Mutating a minibinder against a polyvalent protein metallopeptidase domain

A tryptophan sits among leucines, isoleucines and phenylalanines on a mostly helical face of the target, with charged residues around the rim. The target is a polyvalent protein metallopeptidase domain-containing protein from Alphaproteobacteria, and a 65-residue minibinder covers this face using mainly its first and third helices. All structures and binding effects here are computed rather than measured, so they may be mistaken.

Target sequence: MRSATFCETCSRFCAEAFFAKTGISVRHGGDRAFYAPGPDFVQMPAFEVFRDAQSYYATLSHEATHWTEPKSRLDRSFDQKRFGDDGYAREELVAELGAAFLCADLGLMLSERTDHSDYIGFWLKVLKEDKRAIFSAAAHAQRAVDYLESAVDRDSVHA

Starting binder: ESEEILRMMKNLTYAFLEVMKEEGLLKDKEEYRRFREAVDRAKSEVEAERVFVAAMRRLVRALEQ

A model of the two together, with the target as the first chain:
């Protein structure tokens, strides 16, 4: 078996290369990370503000999941007419799961965050209150990760 | 604090596995046992989170069948 250990020891650099190939327009500045659907860019605080590269790329994975939402990509429609106020919460759930799935693929760890208990508490509340929301969100999150990974593969071909 | 975070992550993962079992989304008792044993063996939050993520990806495969 060929071990991926040698690549795994440099997973930070693999994450950098991965996101460079996705085609996401990333801007740096401010104190908040977000995806802006209209102008179609992701905002990240400066790399140096993060505790480490893993936190930076975990946050970027969350925003990259949102980047797949528009009609031009996956067209996730959690609009208020169908889901009411839960639409925004469902998209955030998708982003949290997409970050978890993509970080696992890239060899990154989400548990290095200072808000670990808040993260876990959030999930426990979802399980208690609307466990089936996780089923839908997990499916959407996997599709988002597949889309991002396919974009990277297509970029390699277009190069 | 890290021991408490690990315990919390394991509890989350166990709760998720129970939901999958209740909804018939696991292949059989052996698959459920294998996931539970993986959670039991986790010695860090990272290891436990990996099991949680794997279980969620198993969920996706079950929903596509």

Each step is compared with the template, meaning the best design so far. Residues numbered up to 65 below belong to the binder, and all higher numbers belong to the target.

Step 1 is L12A, in helix 1, where the leucine rests against the target's I120, W123 and L124. The mutant is predicted to be on par with the template. Alanine reaches only L124, and M56 loses W123, while V19 picks up L127. That new contact may offset some of the loss. The template stays as it is.

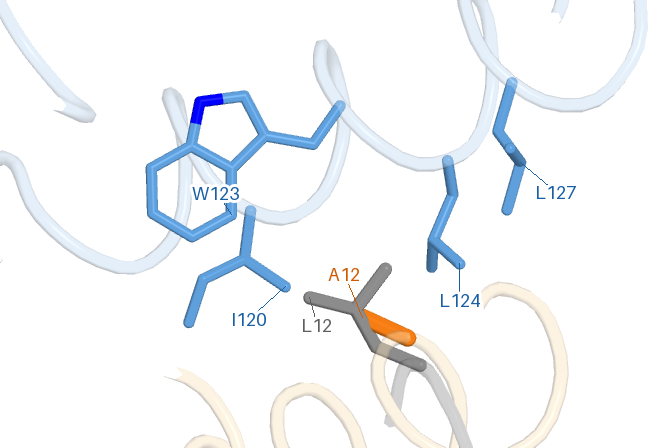
L12A beside target I120, W123, L124 and L127, with the old side chain in gray, the new one in orange and target residues in blue. These views use one predicted model apiece and draw its polar contacts as dashes; the text follows the consensus of the predictions, so the two can differ.

Step 2 is M56L, in helix 3. The methionine spans the target's L97, F101, W123 and I134. The computed effect on binding is neutral. Leucine keeps L97 and F101 and gives up the rest, suggesting that methionine's long reach is dispensable. The template keeps M56.

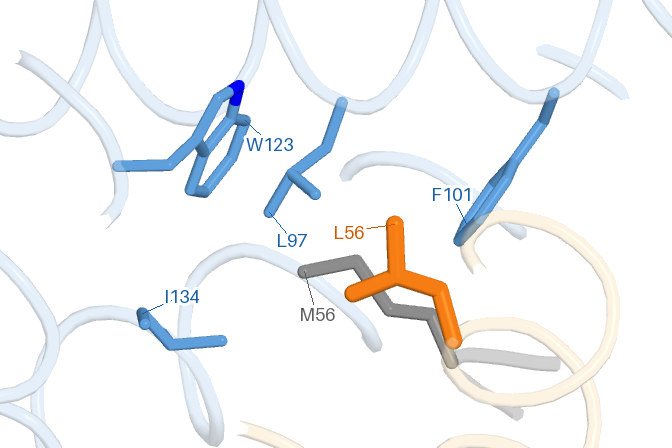
M56L with target L97, F101, W123 and I134.

Step 3 is E23R. This helix 1 glutamate forms a salt bridge with the target's R132 and leans on F135. Swapping in arginine is expected to give a weaker binder. The mutant cannot be placed reliably on the target, so there are no new contacts to read, but replacing an attraction to R132 with a like charge is a plausible cause. E23 stays.

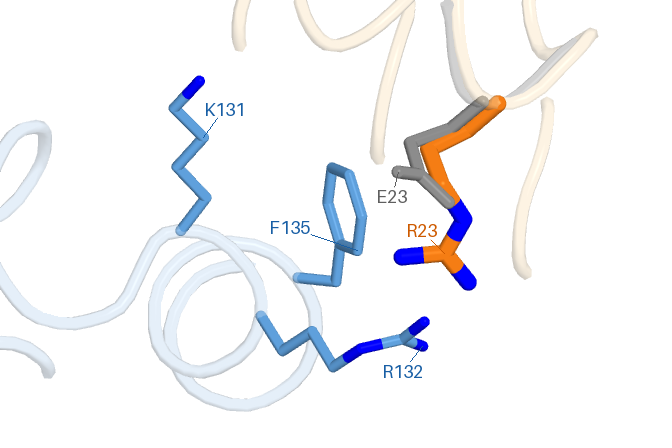
E23R near target K131, R132 and F135.

Step 4 combines I5R, V46E and M56L. In helix 1, I5 touches the target's H116 and S117. In helix 3, V46 touches M109 and S111, and M56 lies in the patch around F101. Predicted binding is about level with the template. R5 only grazes S111 and H116, E46 retains M109, and L56 again meets L97 and F101. Positions 5 and 46 may be exposed enough to keep a charge in water. None of these mutations is adopted.

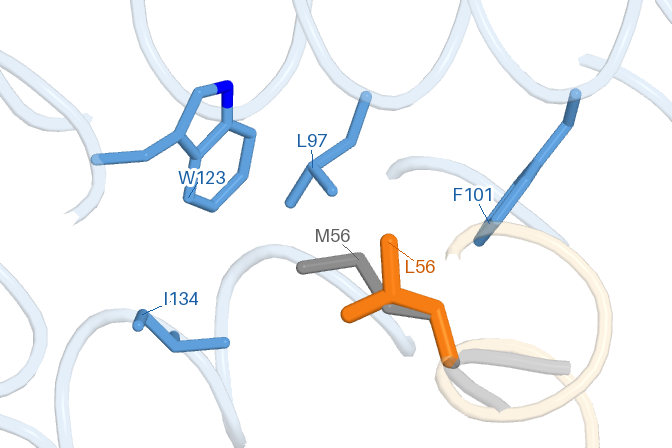
The M56L mutation of this combination, with target L97, F101, W123 and I134.

Step 5 is L59A, which trims a helix 3 leucine lying against the target's F135. The modelled effect is neutral. Alanine still touches F135 and F16 now joins it, while V60 trades Q142 for A139 and M56 loses W123. Several binder residues share the F135 ring, which probably makes any one of them easier to shorten. The template is unchanged.

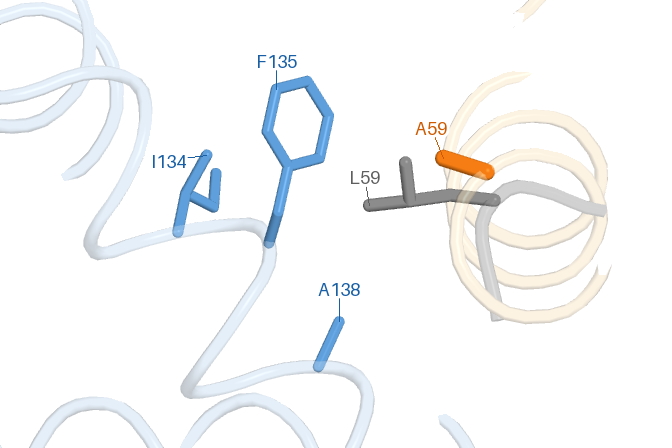
L59A with target I134, F135 and A138.

Step 6 brings together I5W, L25S and M56F. I5 sits by H116 and S117, the loop residue L25 helps cover F135, and M56 contacts L97, F101, W123 and I134. These swaps are predicted to weaken the binder. W5 adds I120 and a hydrogen bond to H116, and F56 adds A138, but S25 has no stable partner and M9 loses I120. Uncovering part of F135 could be the cost, as could crowding by the larger rings. The causes cannot be separated, and the set is dropped.

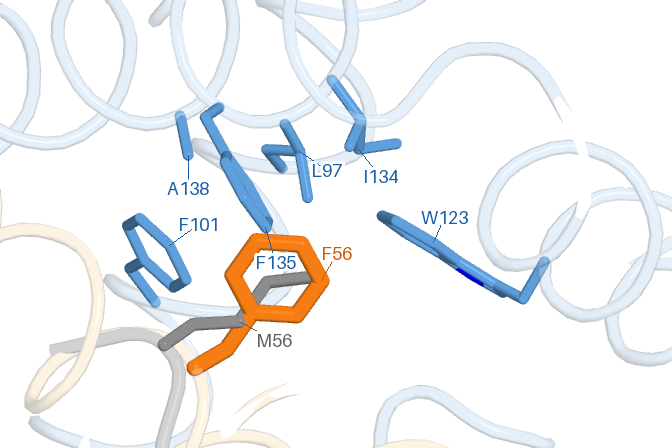
M56F among target L97, F101, W123, I134 and A138.

Step 7 pairs F16L in helix 1 with E49H in helix 3. F16 contacts the target's L127 and I134, and E49 lies against L110 in a target loop. The pair is predicted to bind more tightly than the template. L16 keeps only L127, and H49 just brushes A100 and L110, so the contacts do not explain the gain. A smaller residue at 16 might let the helices settle, or removing a charge beside L110 might help. Both mutations go into the template.

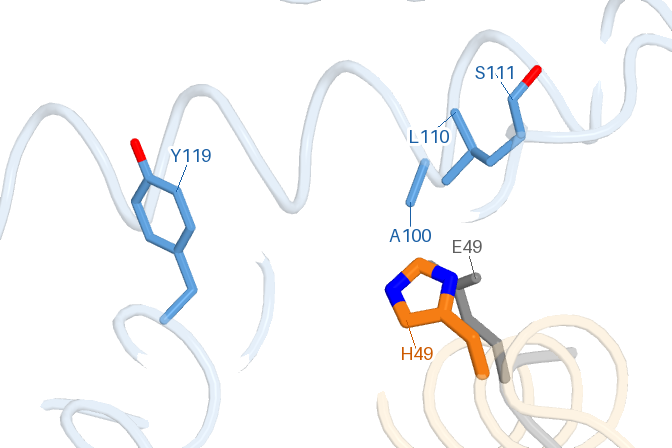
E49H with target A100, L110, S111 and Y119.

Step 8 is L25I, at the binder loop position that touches F135. The computed effect is neutral. Isoleucine meets the same ring, so either branching pattern seems to supply the nonpolar contact. The template keeps leucine.

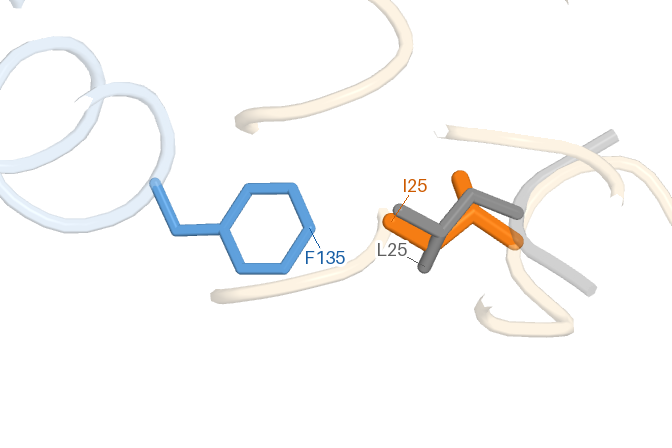
L25I beside target F135.

Step 9 is R57L, in helix 3. The arginine lies along the target's F101, hydrogen bonds to that residue's backbone and to Q142, and forms a salt bridge with D105. Putting leucine here is predicted to leave a far weaker binder. It preserves the nonpolar contact with F101 but none of the polar ones, which suggests that much of arginine's value lies in its charged, hydrogen-donating tip. R57 stays.

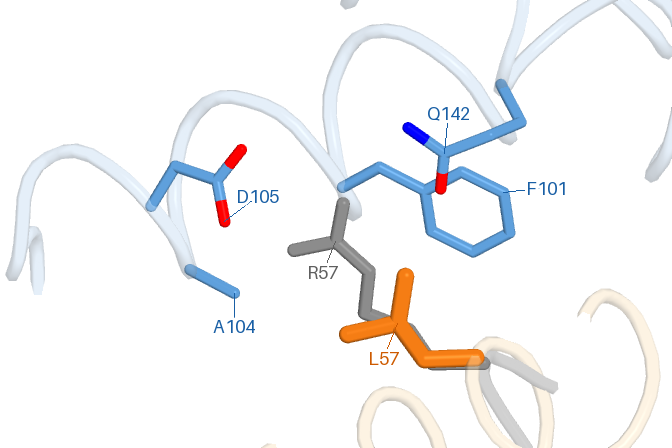
R57L with target F101, A104, D105 and Q142.

Step 10 combines L12Y and R57I. L12 nestles among I120, W123 and L124, while R57 links F101, D105 and Q142. Modelled binding is far looser than the template's. No dependable bound arrangement emerges. Isoleucine cannot make arginine's polar interactions, which could be explanation enough after step 9. Tyrosine may also be too bulky at 12, but it is not tested alone. Neither is kept.

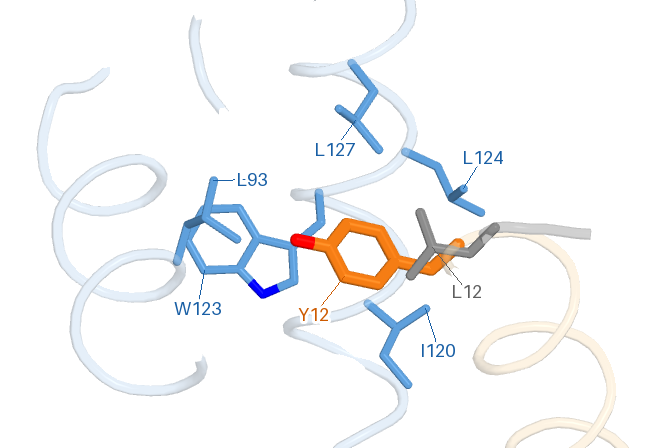
L12Y with target I120, W123, L124 and L127.

Step 11 is M56V, shortening the side chain that reaches L97, F101, W123 and I134. The predicted effect is neutral. Like leucine earlier, valine holds only L97 and F101. Elsewhere, E22 and E23 form salt bridges with the target's K131 and R132, respectively. A compact hydrophobic residue again appears sufficient at 56, and the template does not change.

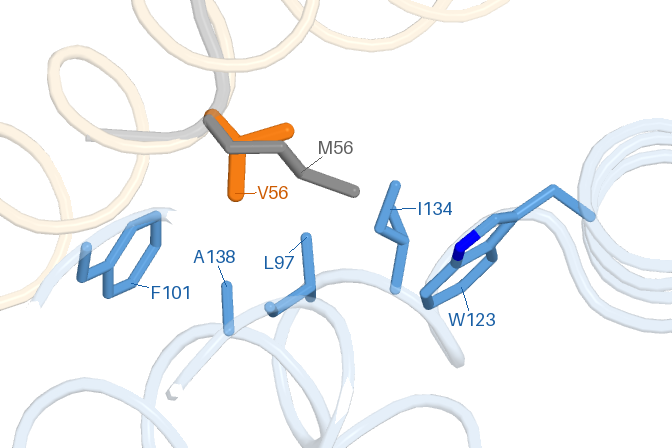
M56V with target L97, F101, W123 and I134.

Step 12 introduces S44T, E45F and F52W. S44, in the loop before helix 3, has no lasting target contact. Within the helix, E45 touches H116 and F52 touches W123. Together the swaps are expected to make a stronger binder. The partners stay the same, with F45 on H116, W52 on W123 and T44 still unengaged, while M56 loses W123. Phenylalanine may offer the histidine a better surface than glutamate does, and the larger ring at 52 may cover W123 more fully, though no single mutation can be credited. All three are carried forward.

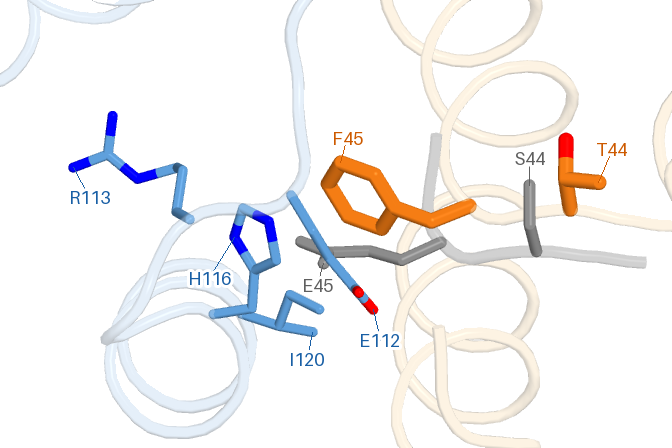
E45F and S44T near target E112, R113, H116 and I120.

Step 13 is L16W, at the helix 1 leucine that contacts L127. The mutant is predicted to bind more loosely than the template. Tryptophan reaches I134 and F135 as well as L127, so touching more of the target is no guarantee of a gain. Taken with step 7, this hints that a large ring at 16 interferes with the seating of the binder. L16 stays.

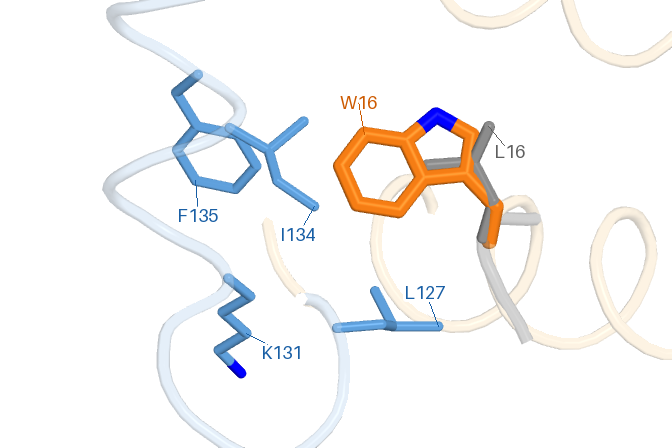
L16W with target L127, K131, I134 and F135.

Step 14 applies M56L to the current template, where the methionine touches L97, F101 and I134. The computed effect on binding is favorable. Leucine contacts only F101, and V60 gains A139, which hardly accounts for the result. The same mutation is neutral in step 2, so its value seems to depend on its surroundings, perhaps because leucine fits better alongside L16 and W52. L56 joins the template.

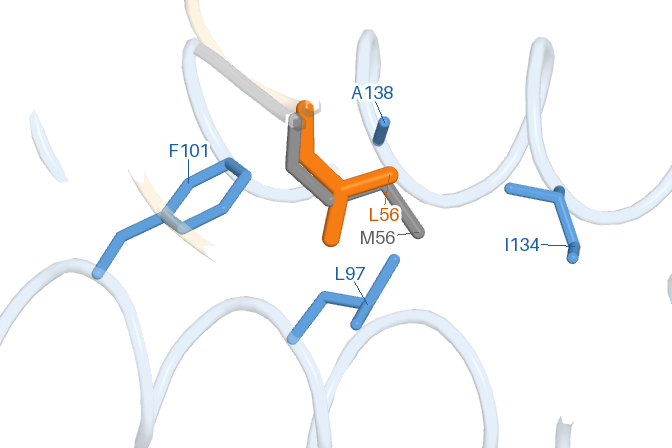
M56L with target L97, F101, I134 and A138.

Step 15 combines M8E, F45E and V53I. M8 in helix 1 touches S117 and I120, F45 now spreads across L110, H116 and I120, and V53 in helix 3 meets F101. The swaps are predicted to leave a much weaker binder. E8 keeps I120 and hydrogen bonds to S117, and I53 adds A100. E45, however, leaves the phenylalanine's partners and merely skims R113, and H49 loses a hydrogen bond that it makes to the target's Y119 in the template. The vacated patch at 45 looks like the main problem, although this step cannot establish that. The set is discarded.

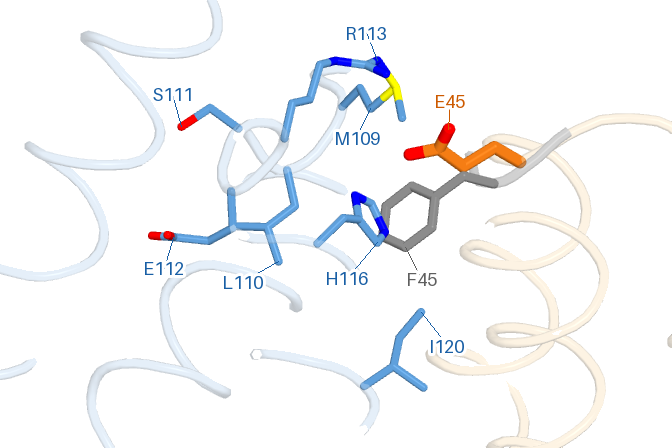
F45E with target L110, R113, H116 and I120.

Step 16 puts glutamate at three positions with M8E, F45E and V46E. M8 and F45 start with the same partners as before, and V46 rests on M109. Predicted binding is far looser than the template's. E8 still reaches I120 and E46 still reaches M109, but E45 finds no consistent contact. The hydrogen bond from H49 to Y119 is lost again, and a new one from W52 to Y119 apparently cannot make up for the changes. The template stands.

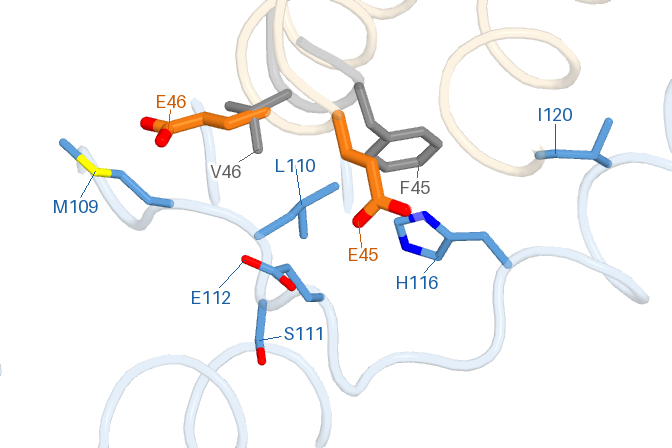
F45E and V46E with target M109, L110, H116 and I120.

Step 17 takes just M8E and V53I, replacing the methionine beside S117 and I120 and the valine beside F101. The modelled effect is neutral. E8 hydrogen bonds to S117 while staying against I120, and I53 touches A100 and F101, so both seem to do the old residues' jobs. Neither is adopted. This design differs from that of step 15 only in retaining F45, which ties the large predicted loss there to F45E.

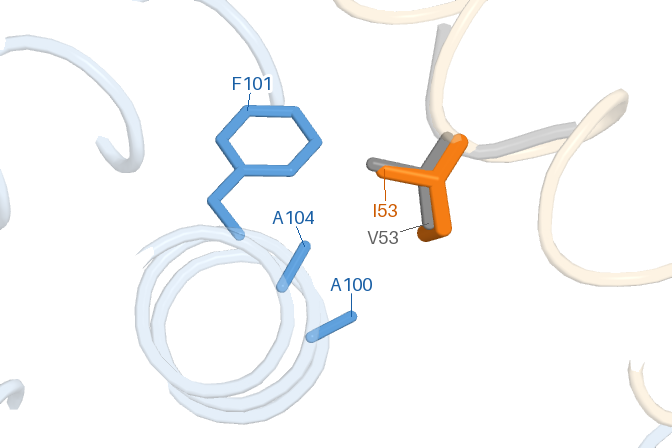
V53I with target A100, F101 and A104.

Step 18 takes F45E and V46E, changing the ring that covers L110, H116 and I120 and the valine on M109. The pair is expected to give a far weaker binder. E46 holds on to M109, but E45 makes only glancing contact with the target's E112, and H49 parts from Y119. Glutamate probably suits this spot poorly because it uncovers nonpolar surface and brings negative charge near E112. With V46E tolerated in the step 4 combination, F45E is the likelier cause. Neither is kept.

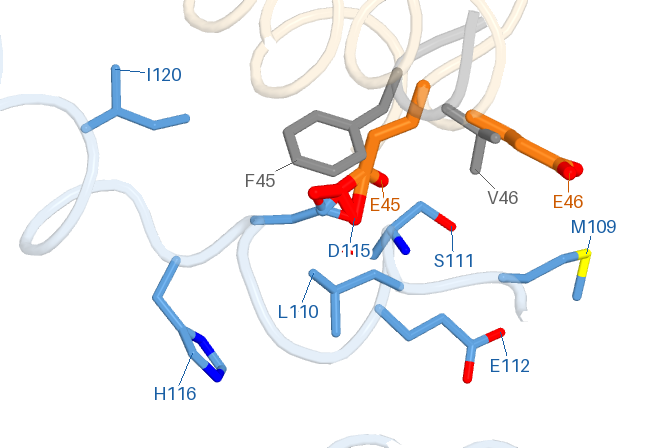
F45E and V46E with target M109, L110, E112, H116 and I120.

The best design overall is the template from step 14, carrying F16L, S44T, E45F, E49H, F52W and M56L. It is predicted to bind far better than the starting design, and its interface is modelled with confidence.

Final binder: ESEEILRMMKNLTYALLEVMKEEGLLKDKEEYRRFREAVDRAKTFVEAHRVWVAALRRLVRALEQ

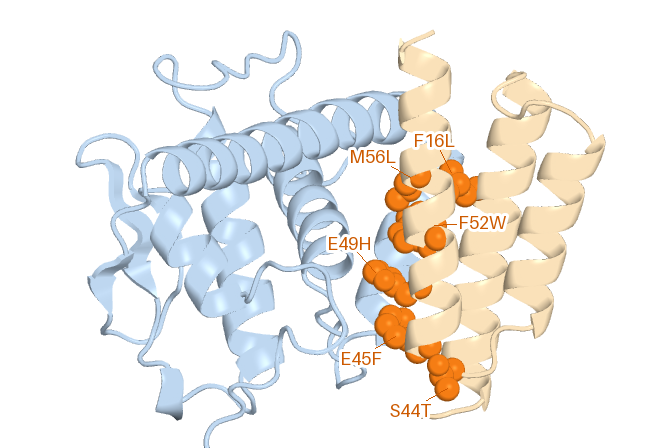
The whole final complex, with the target in pale blue, the binder in pale orange and side chains that differ from the start as orange spheres.

For this target, the predictions favor a broad hydrophobic face with two anchors on binder helix 3. One is arginine at 57, which lies along the target's F101 and bonds to its backbone, to D105 and to Q142. The other is phenylalanine at 45, covering L110, H116 and I120. Between them, the favored design places histidine at 49 by Y119 and tryptophan at 52 against W123, although each arrives with other mutations and its own share is uncertain. Position 56 accepts a modest aliphatic side chain, with leucine preferred over methionine in the final setting.

On helix 1, the predictions favor leucine over a large ring at 16 and glutamate over arginine at 23, facing the target's K131 and R132. There is some latitude elsewhere, since alanine at 12 or 59 and isoleucine at 25 make little computed difference. The things to avoid are an aliphatic replacement for R57, an acid at 45, a positive charge at 23 and tryptophan at 16, even though that tryptophan touches more of the target.